# Reading a nanobody interface on a thioesterase-like protein

The starting design was a nanobody (VHH) modelled against a fluoroacetyl-CoA-specific thioesterase-like domain-containing protein from Marinilabiliaceae. It sat across a patch of β-strands and the loops beside them.

Target sequence, possibly one domain of the protein: MDTQLKPGLHLSKKFNISENDLASTLQTSKVPFAATPSLIILMERVICEMISTHVPETYTSVSAEINIKHLIPVAAGDQVSCSVHLKFVEDTKLFFDFVIFNLEEDVVAIGAHERVLVETDTY

Starting nanobody: QVQLVESGGGMVQPGGSLRLSCAASGFTVRDNHMSWVRRAPGKGPEWVSTIFNRGGFTSYAESVEGRFTISRDNAKNTLYLQMNSLKPEDTALYYCAKGFDWVGPSTLSYWGQGTQVTVSS

Here is the predicted structure of the unmutated complex.
């Protein structure tokens, strides 16, 4: 498969946390702070954006593994920055690191993500 | 004024070890993300490792993971890179940098003059 996915690729995006992202809203906790699943969604979206600009339109990727440490809370109305980095490529397997920062540049969440490239028509 | 001074480079045989140091002044290492970046002859900058502010979490390039360890001594305001099982492809000028970005020194706030590491028979 001929792709432009090389180790060292990176992408960073900023997101505003809304009330729809809160653990209390999503029923994953009673606290009114960003849910861990909401941070996972942001991370996957940034990674998917990176992949989409480096592979043919007939390919997509699917999630195989998520490792995340959720370290500090983020409230609705706050902004976060999600940075992702393609660490390693093994055939169709893509290995990423990610970090989510708040405005003070403190680590909100950190982890790793594995995706697998697949042809859309044959998955 | 922000200043970073790398030291500890040298010549070593494959399989050997070196420990790089980076003395920082003008800011607190504990409160900032700190990175090591290297530039091999004829190549652009390559991110090696980052230690994140306050919490001490670390990240490594795949090419060095398991062999290199980034650390800091907050009392001495100093950053370290322990390099074990060195390979010829680790030959490079190693820079200490203030900040975090997986691209290299062109996107980092400040960086030193570097210390040379040469791995050869």
């Amino acid at each position: 498969m001929d792709t432009q996915l090389k180790p060292g690729l990176h992408l960073s995006k900023k997101f505003n946390i809304s009330e729809n992202d809160l653990a209390s809203t999503l029923q994953t906790s009673k606290v009114p702070f960003a849910a861990t699943p909401s941070l996972i969604i942001l991370m996957e979206r940034v990674i998917c954006e990176m992949i989409s600009t480096h592979v043919p339109e007939t390919y997509t990727s699917v999630s195989a593994e998520i490792n995340i440490k959720h370290l500090i809370p983020v409230a609705a109305g706050d902004q976060v920055s999600c940075s992702v980095h393609l660490k390693f490529v093994e055939d169709t397997k893509l290995f990423f690191d990610f970090v989510i920062f708040n405005l003070e540049e403190d680590v909100v969440a950190i982890g790793a993500h594995e995706r697998v490239l697949v042809e859309t028509d044959t998955y | 004024q922000v200043q970073l001074v790398e030291s500890g480079g040298g010549m070593v045989q494959p399989g050997g070890s070196l420990r790089l140091s980076c003395a920082a002044s003008g800011f607190t290492v504990r409160d900032n993300h700190m990175s090591w970046v290297r530039r091999a002859p004829g190549k652009g900058p390559e991110w090696v490792s980052t230690i994140f502010n306050r919490g001490g979490f670390t990240s490594y390039a795949e090419s060095v993971e398991g062999r290199f360890t980034i650390s800091r001594d907050n009392a001495k305001n100093t950053l370290y890179l322990q390099m074990n099982s060195l390979k010829p492809e680790d030959t490079a000028l190693y820079y200490c940098a203030k900040g975090f970005d997986w691209v290299g020194p062109s996107t980092l706030s400040y960086w030193g003059q570097g210390t040379q590491v040469t791995v050869s028979s």

Numbering runs sequentially along each chain, with no antibody scheme, and residues belong to the nanobody unless labelled as the target's. Nothing was measured in a laboratory: the structures were predicted, and each effect was judged from a computed assessment of the interface.

In CDR3, Trp102 lay against target His10, Ser83 to His85 and Asp97 to Val99. His33 of CDR1, Phe52 of CDR2 and Phe100 of CDR3 gathered around target Phe101, while Asn53 and Arg54 met an acidic target loop at Glu105 and Asp106. The framework also took part: Trp47 touched target His85, and Tyr60, Glu62 and Glu65 engaged target Lys87.

Each candidate was made from, and compared with, the best design so far, called the template.

## Ser59Ile and Trp102Asn

Ser59 in CDR2 only grazed target Asp97, whereas Trp102 covered a broad stretch of the strands. With isoleucine and asparagine in their places, predicted affinity decreased sharply, and no reliable binding pose emerged. Losing the large indole ring was the likelier cause, although the mutations were not tested separately.

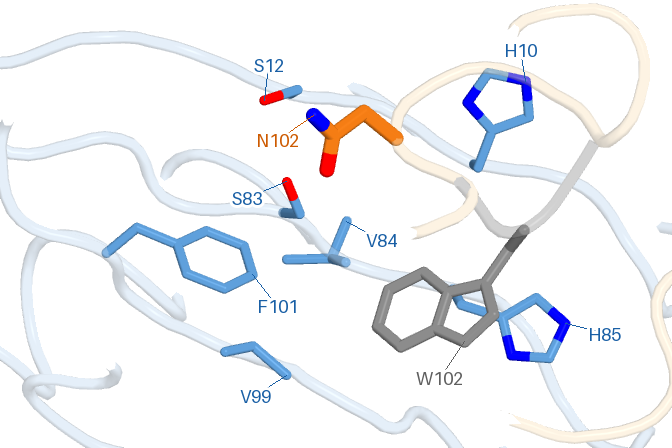
Trp102Asn laid onto the template's pose near target His10, His85 and Val99, with the old side chain gray, the new one orange and target residues blue. In every panel, a dashed line is a polar contact in that particular model; the text counts only contacts that most of the models share.

## Asn53Arg

Asn53 in CDR2 hydrogen-bonded to target Asp106 and the backbone of target Glu105. Arginine here improved the modelled interface, and this candidate became the template.

Arg53 reached the backbone of target Glu104, lay along target Glu105 and took over the salt bridge to target Asp106 from Arg54. A long, positively charged side chain probably suited this run of acidic residues better than a short, neutral amide.

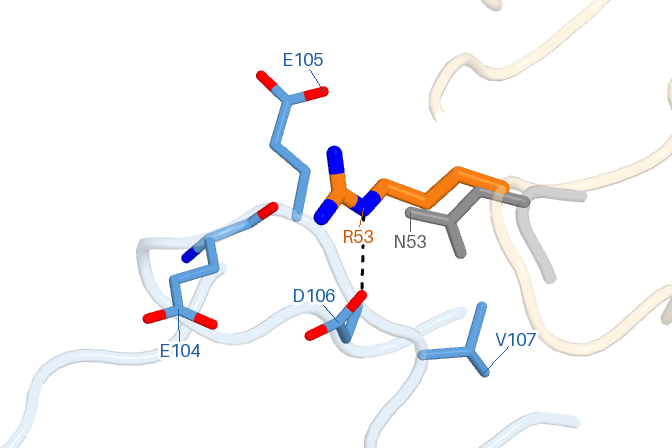
Asn53Arg beside target Glu104, Glu105 and Asp106.

## His33Met and Val103Tyr

His33 rested against target Phe101 and Glu105, hydrogen-bonding to the latter's backbone, and Val103 in CDR3 touched target His10. The double mutant was predicted to bind much more weakly and could not be placed with confidence. Methionine cannot reproduce histidine's hydrogen bond, and tyrosine may have crowded the space that held valine. Either could have been responsible.

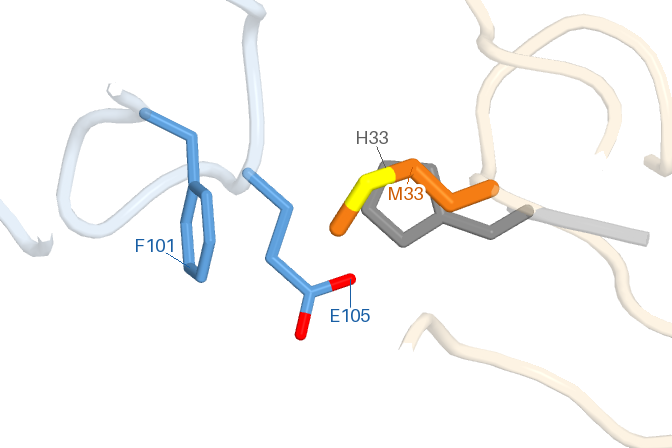
His33Met beside target Phe101 and Glu105.

## Arg53Ser and Arg54Phe

Both CDR2 arginines were replaced: Arg53, which engaged target Glu104 to Asp106, and Arg54, which now only brushed target Asp106. The modelled interface deteriorated severely, leaving no dependable pose. Stripping positive charge from opposite an acidic loop is a plausible explanation, though the added phenyl ring may also have interfered.

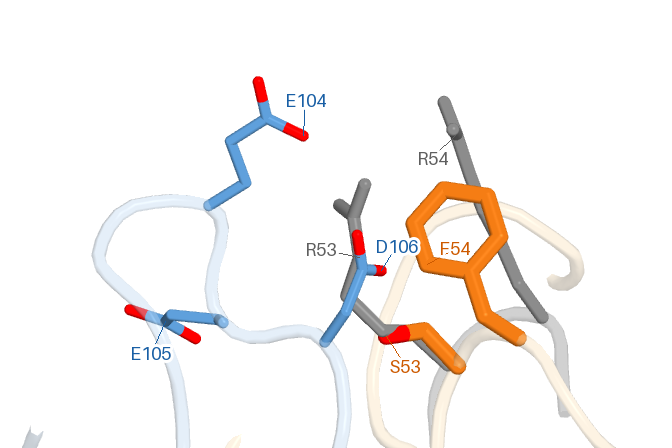
Arg53Ser and Arg54Phe laid onto the template's pose beside target Glu104, Glu105 and Asp106.

## Phe52Ile and Arg54His

Phe52 sat on a hydrophobic patch formed by target Val99, Phe101, Val107 and Ile110, while Arg54 had only its glancing contact with target Asp106. This candidate was expected to be a far weaker binder, and its placement was uncertain. Isoleucine is also hydrophobic, but its smaller, branched shape may not have covered the patch as a flat ring did. The share due to Arg54His is unknown.

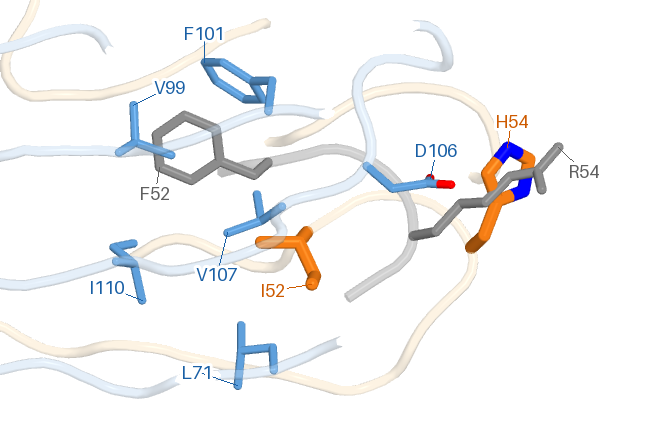
Phe52Ile and Arg54His with target Val99, Phe101, Asp106, Val107 and Ile110.

## Phe57Tyr and Pro105Gly

In the template, Phe57 of CDR2 leaned on target Leu71, and Pro105 of CDR3 made no lasting contact. Predicted affinity increased with tyrosine and glycine, so both were carried forward.

Tyr57 still touched target Leu71, and Gly105 remained out of steady contact. Elsewhere, Trp102 exchanged its packing against target Ser83 for a hydrogen bond, and Trp47 left target His85. Glycine may have let CDR3 settle differently, but the contacts do not show which mutation helped.

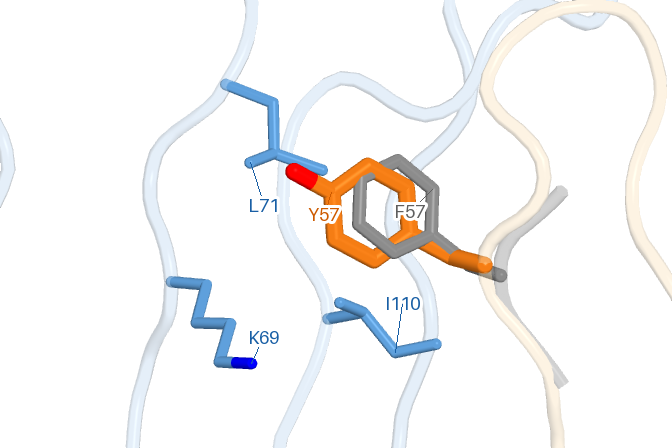
Phe57Tyr near target Lys69, Leu71 and Ile110.

## Gly55Arg and Tyr57Pro

Both mutations fell in CDR2, where Gly55 had no stable partner and Tyr57 touched target Leu71. The resulting nanobody was predicted to bind more tightly and became the template.

Arg55 now lay against target Ile72, a reminder that arginine offers a long packing surface as well as a charge. Pro57 kept target Leu71 and added target Val107 and Ile110. Its compact ring may have nestled closer or stiffened the loop, but the gain belongs to the pair.

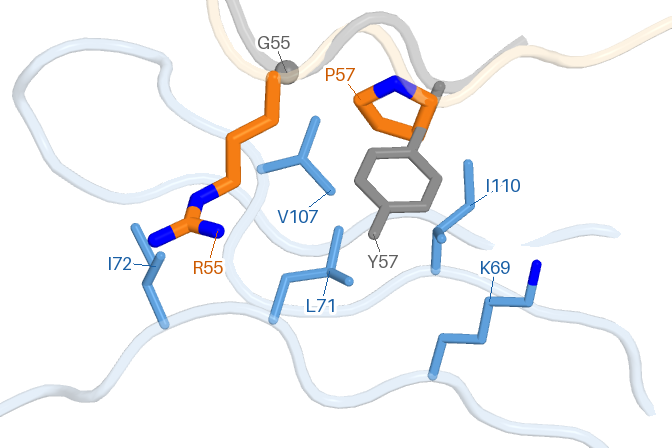
Gly55Arg and Tyr57Pro with target Leu71, Ile72, Val107 and Ile110.

## Arg55Gly and Thr58Leu

Arg55, resting on target Ile72, went back to glycine, and Thr58, a CDR2 residue skimming target Ile110, became leucine. The modelled interface deteriorated.

Neither new residue held a steady contact. Also lost were a hydrogen bond from His33 to target Glu105, the packing of Phe52 on target Ile110, and the salt bridge from Glu65 to target Lys87. Such scattered losses suggest that the nanobody shifted as a whole.

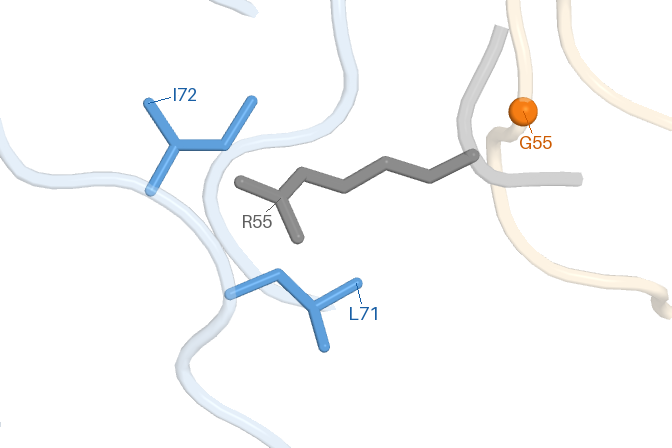
Arg55Gly beside target Leu71 and Ile72.

## Arg54His and Trp102Tyr

Arg54 remained at the fringe of target Asp106, while Trp102 hydrogen-bonded to target Ser83 and pressed against target His10, Val84, His85, Asp97 and Phe98. A large decrease in predicted affinity followed these mutations, with no trustworthy pose. Tyrosine has a smaller ring and places its hydrogen-bond donor differently, so it probably fitted less well, though His54 may have contributed.

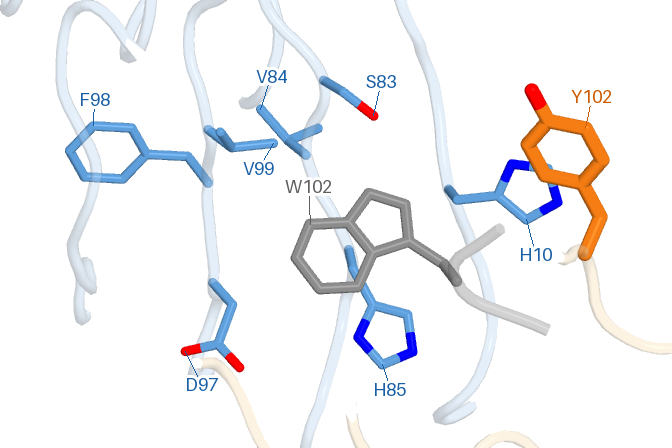
Trp102Tyr laid onto the template's pose among target His10, Ser83, His85 and Asp97.

## Pro57Leu and Phe100Tyr

Pro57 contacted target Leu71, Val107 and Ile110, and Phe100 lay over target Val99 and Phe101. Substituting leucine and tyrosine gave what was expected to be a much weaker binder.

Leu57 retained only target Val107, and Tyr100 only target Phe101. Trp102 lost its contacts with target His10 and Ser83, and Arg53 its packing on target Asp106. A looser CDR2 or a hydroxyl beside a nonpolar surface could each have disturbed the fit.

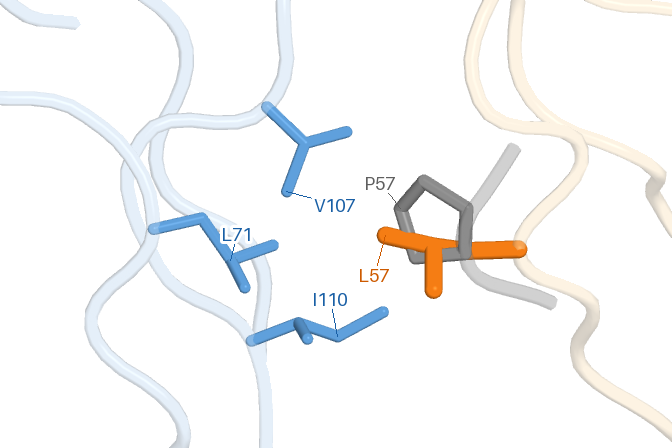
Pro57Leu with target Leu71, Val107 and Ile110.

## Phe100Met

Here the only residue changed was Phe100, the CDR3 ring covering target Val99 and Phe101. Predicted affinity decreased steeply.

Met100 scarcely reached target Phe101, which Val103 now contacted, and Trp102 lost its hydrogen bond to target Ser83. Hydrophobicity alone seemed insufficient. The rigid ring probably both covered the strand and helped position the rest of CDR3.

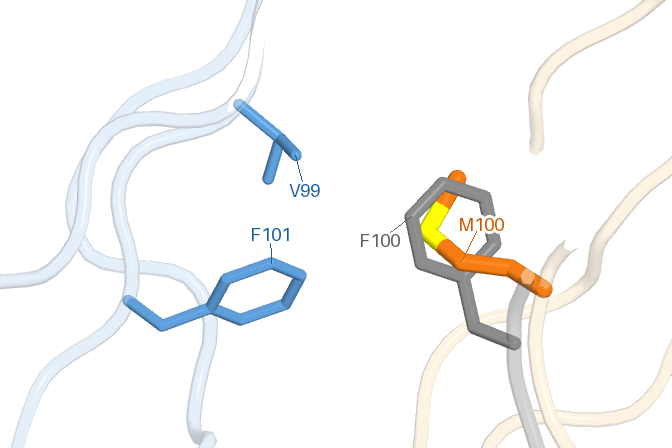
Phe100Met beside target Val99 and Phe101.

## Pro57Phe and Trp102Phe

Phenylalanine replaced both Pro57, on the patch around target Val107, and Trp102, on the strands around target His85. The pair made the modelled interface deteriorate greatly, and no convincing pose was found. Phe102 lacks both the breadth of the indole and its hydrogen-bonding NH. Since earlier templates had accommodated Phe57, suspicion falls mainly on position 102.

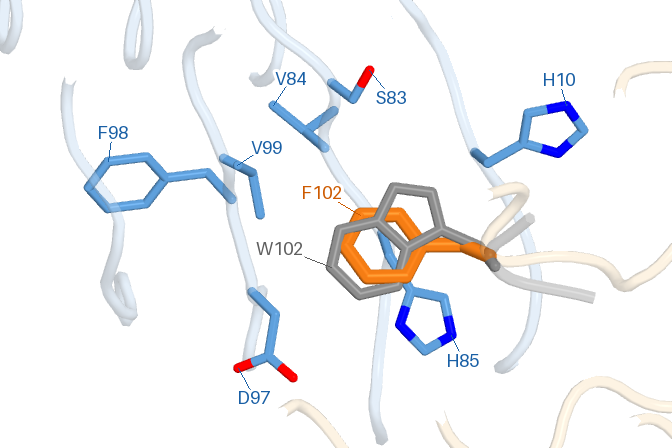
Trp102Phe among target His10, Ser83, His85 and Asp97.

## His33Phe and Arg53Tyr

His33 hydrogen-bonded to the backbone and side chain of target Glu105, next to the salt bridge between Arg53 and target Asp106. With both mutated, the nanobody was predicted to bind far more weakly, and its position was unresolved. The bulky, uncharged rings presumably could not supply the polar interactions made with the acidic loop.

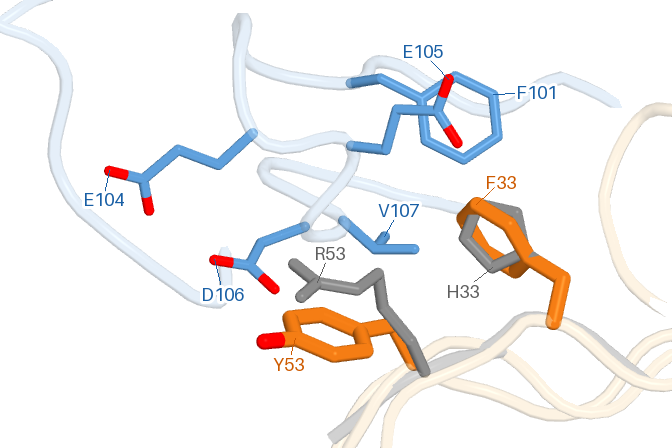
His33Phe and Arg53Tyr laid onto the template's pose near target Phe101, Glu104, Glu105 and Asp106.

## Arg53Lys and Phe100Tyr

Lysine replaced Arg53, which spanned target Glu104 to Asp106, and tyrosine replaced Phe100 over target Val99 and Phe101. Conservative as both mutations were, predicted affinity decreased greatly.

Lys53 kept the backbone hydrogen bond and packing, but the salt bridge to target Asp106 passed to Arg54. Tyr100 kept its neighbours, while His33 loosened from target Glu105 and Trp102 from target His10. Arginine's geometry may matter beyond its charge. However, both candidates carrying Tyr100 fared badly, so the hydroxyl is also suspect.

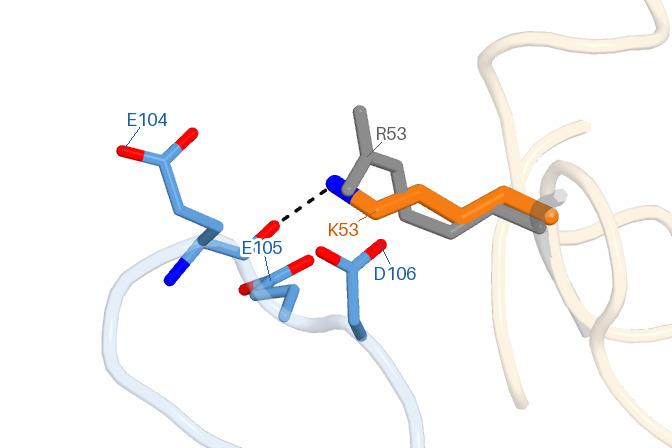
Arg53Lys beside target Glu104, Glu105 and Asp106.

## His33Ser and Arg55Gly

His33 bridged target Phe101 and Glu105, and Arg55 touched target Ile72. Shortening both produced a nanobody expected to be a weaker binder.

Neither Ser33 nor Gly55 engaged the target steadily, and Arg53 lost its packing on target Asp106. As in the other candidate carrying Arg55Gly, Phe52 parted from target Ile110 and Glu65 from target Lys87. That repetition hints that Arg55 helped hold this template's orientation.

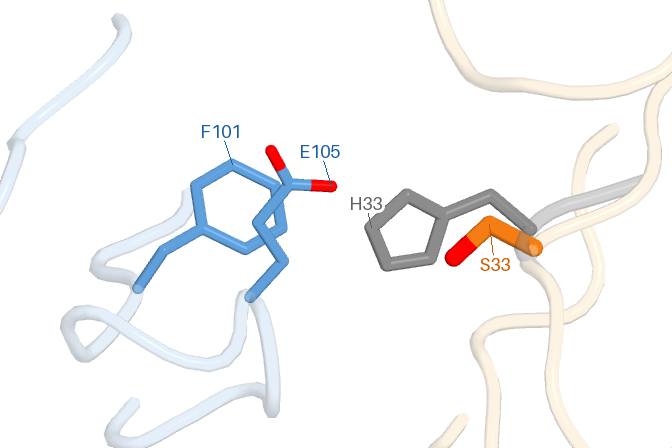
His33Ser beside target Phe101 and Glu105.

## Phe52Ser

This single mutation put serine where Phe52 had met target Val99, Phe101, Val107 and Ile110. The modelled interface deteriorated drastically, with no reliable pose remaining. A small polar side chain most likely left that hydrophobic patch uncovered.

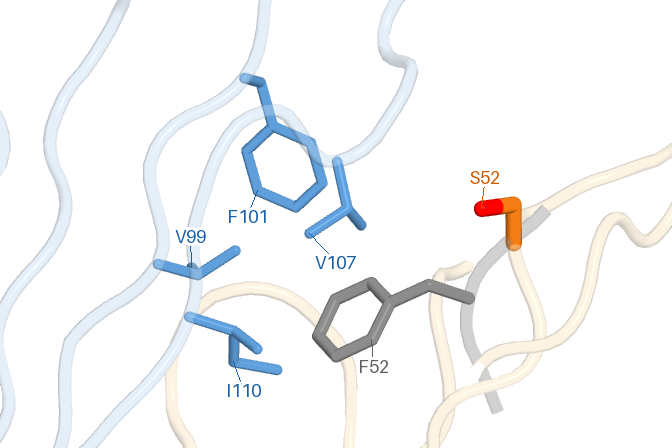
Phe52Ser with target Val99, Phe101, Val107 and Ile110.

## Asn53Arg, Gly55Arg, Phe57Pro and Pro105Gly together

The best design was the template formed by Gly55Arg and Tyr57Pro, which also carried Asn53Arg and Pro105Gly. Its interface was modelled with confidence, and it was predicted to bind far more tightly than the starting nanobody.

Final nanobody: QVQLVESGGGMVQPGGSLRLSCAASGFTVRDNHMSWVRRAPGKGPEWVSTIFRRRGPTSYAESVEGRFTISRDNAKNTLYLQMNSLKPEDTALYYCAKGFDWVGGSTLSYWGQGTQVTVSS

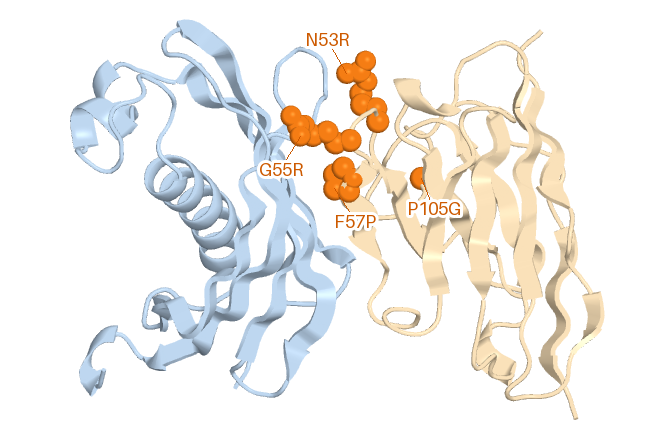
The final complex, with the target pale blue, the nanobody pale orange and the side chains that differ from the start as orange spheres.

## What this target wants from a binder

On the target's strands, the predictions favored particular aromatic shapes: Phe52 and Phe100 around target Val99 and Phe101, and Trp102 beside target His10, Ser83 and His85. Single mutations supported the two phenylalanines, while the case for tryptophan rested on consistent losses in double mutants.

At the target's acidic loop, they favored hydrogen bonding from His33 and the reach and positive charge of Arg53. Near target Leu71 and Ile72, they preferred a long Arg55 paired with a compact Pro57. Framework contacts with target Lys87 persisted in the final model but were never tested directly.

The predictions argued against shrinking the aromatic anchors, removing positive charge opposite the acidic loop, or assuming that a similar side chain would serve. Even candidates carrying Phe100Tyr, Trp102Tyr or Trp102Phe, each alongside another mutation, were expected to be much weaker binders.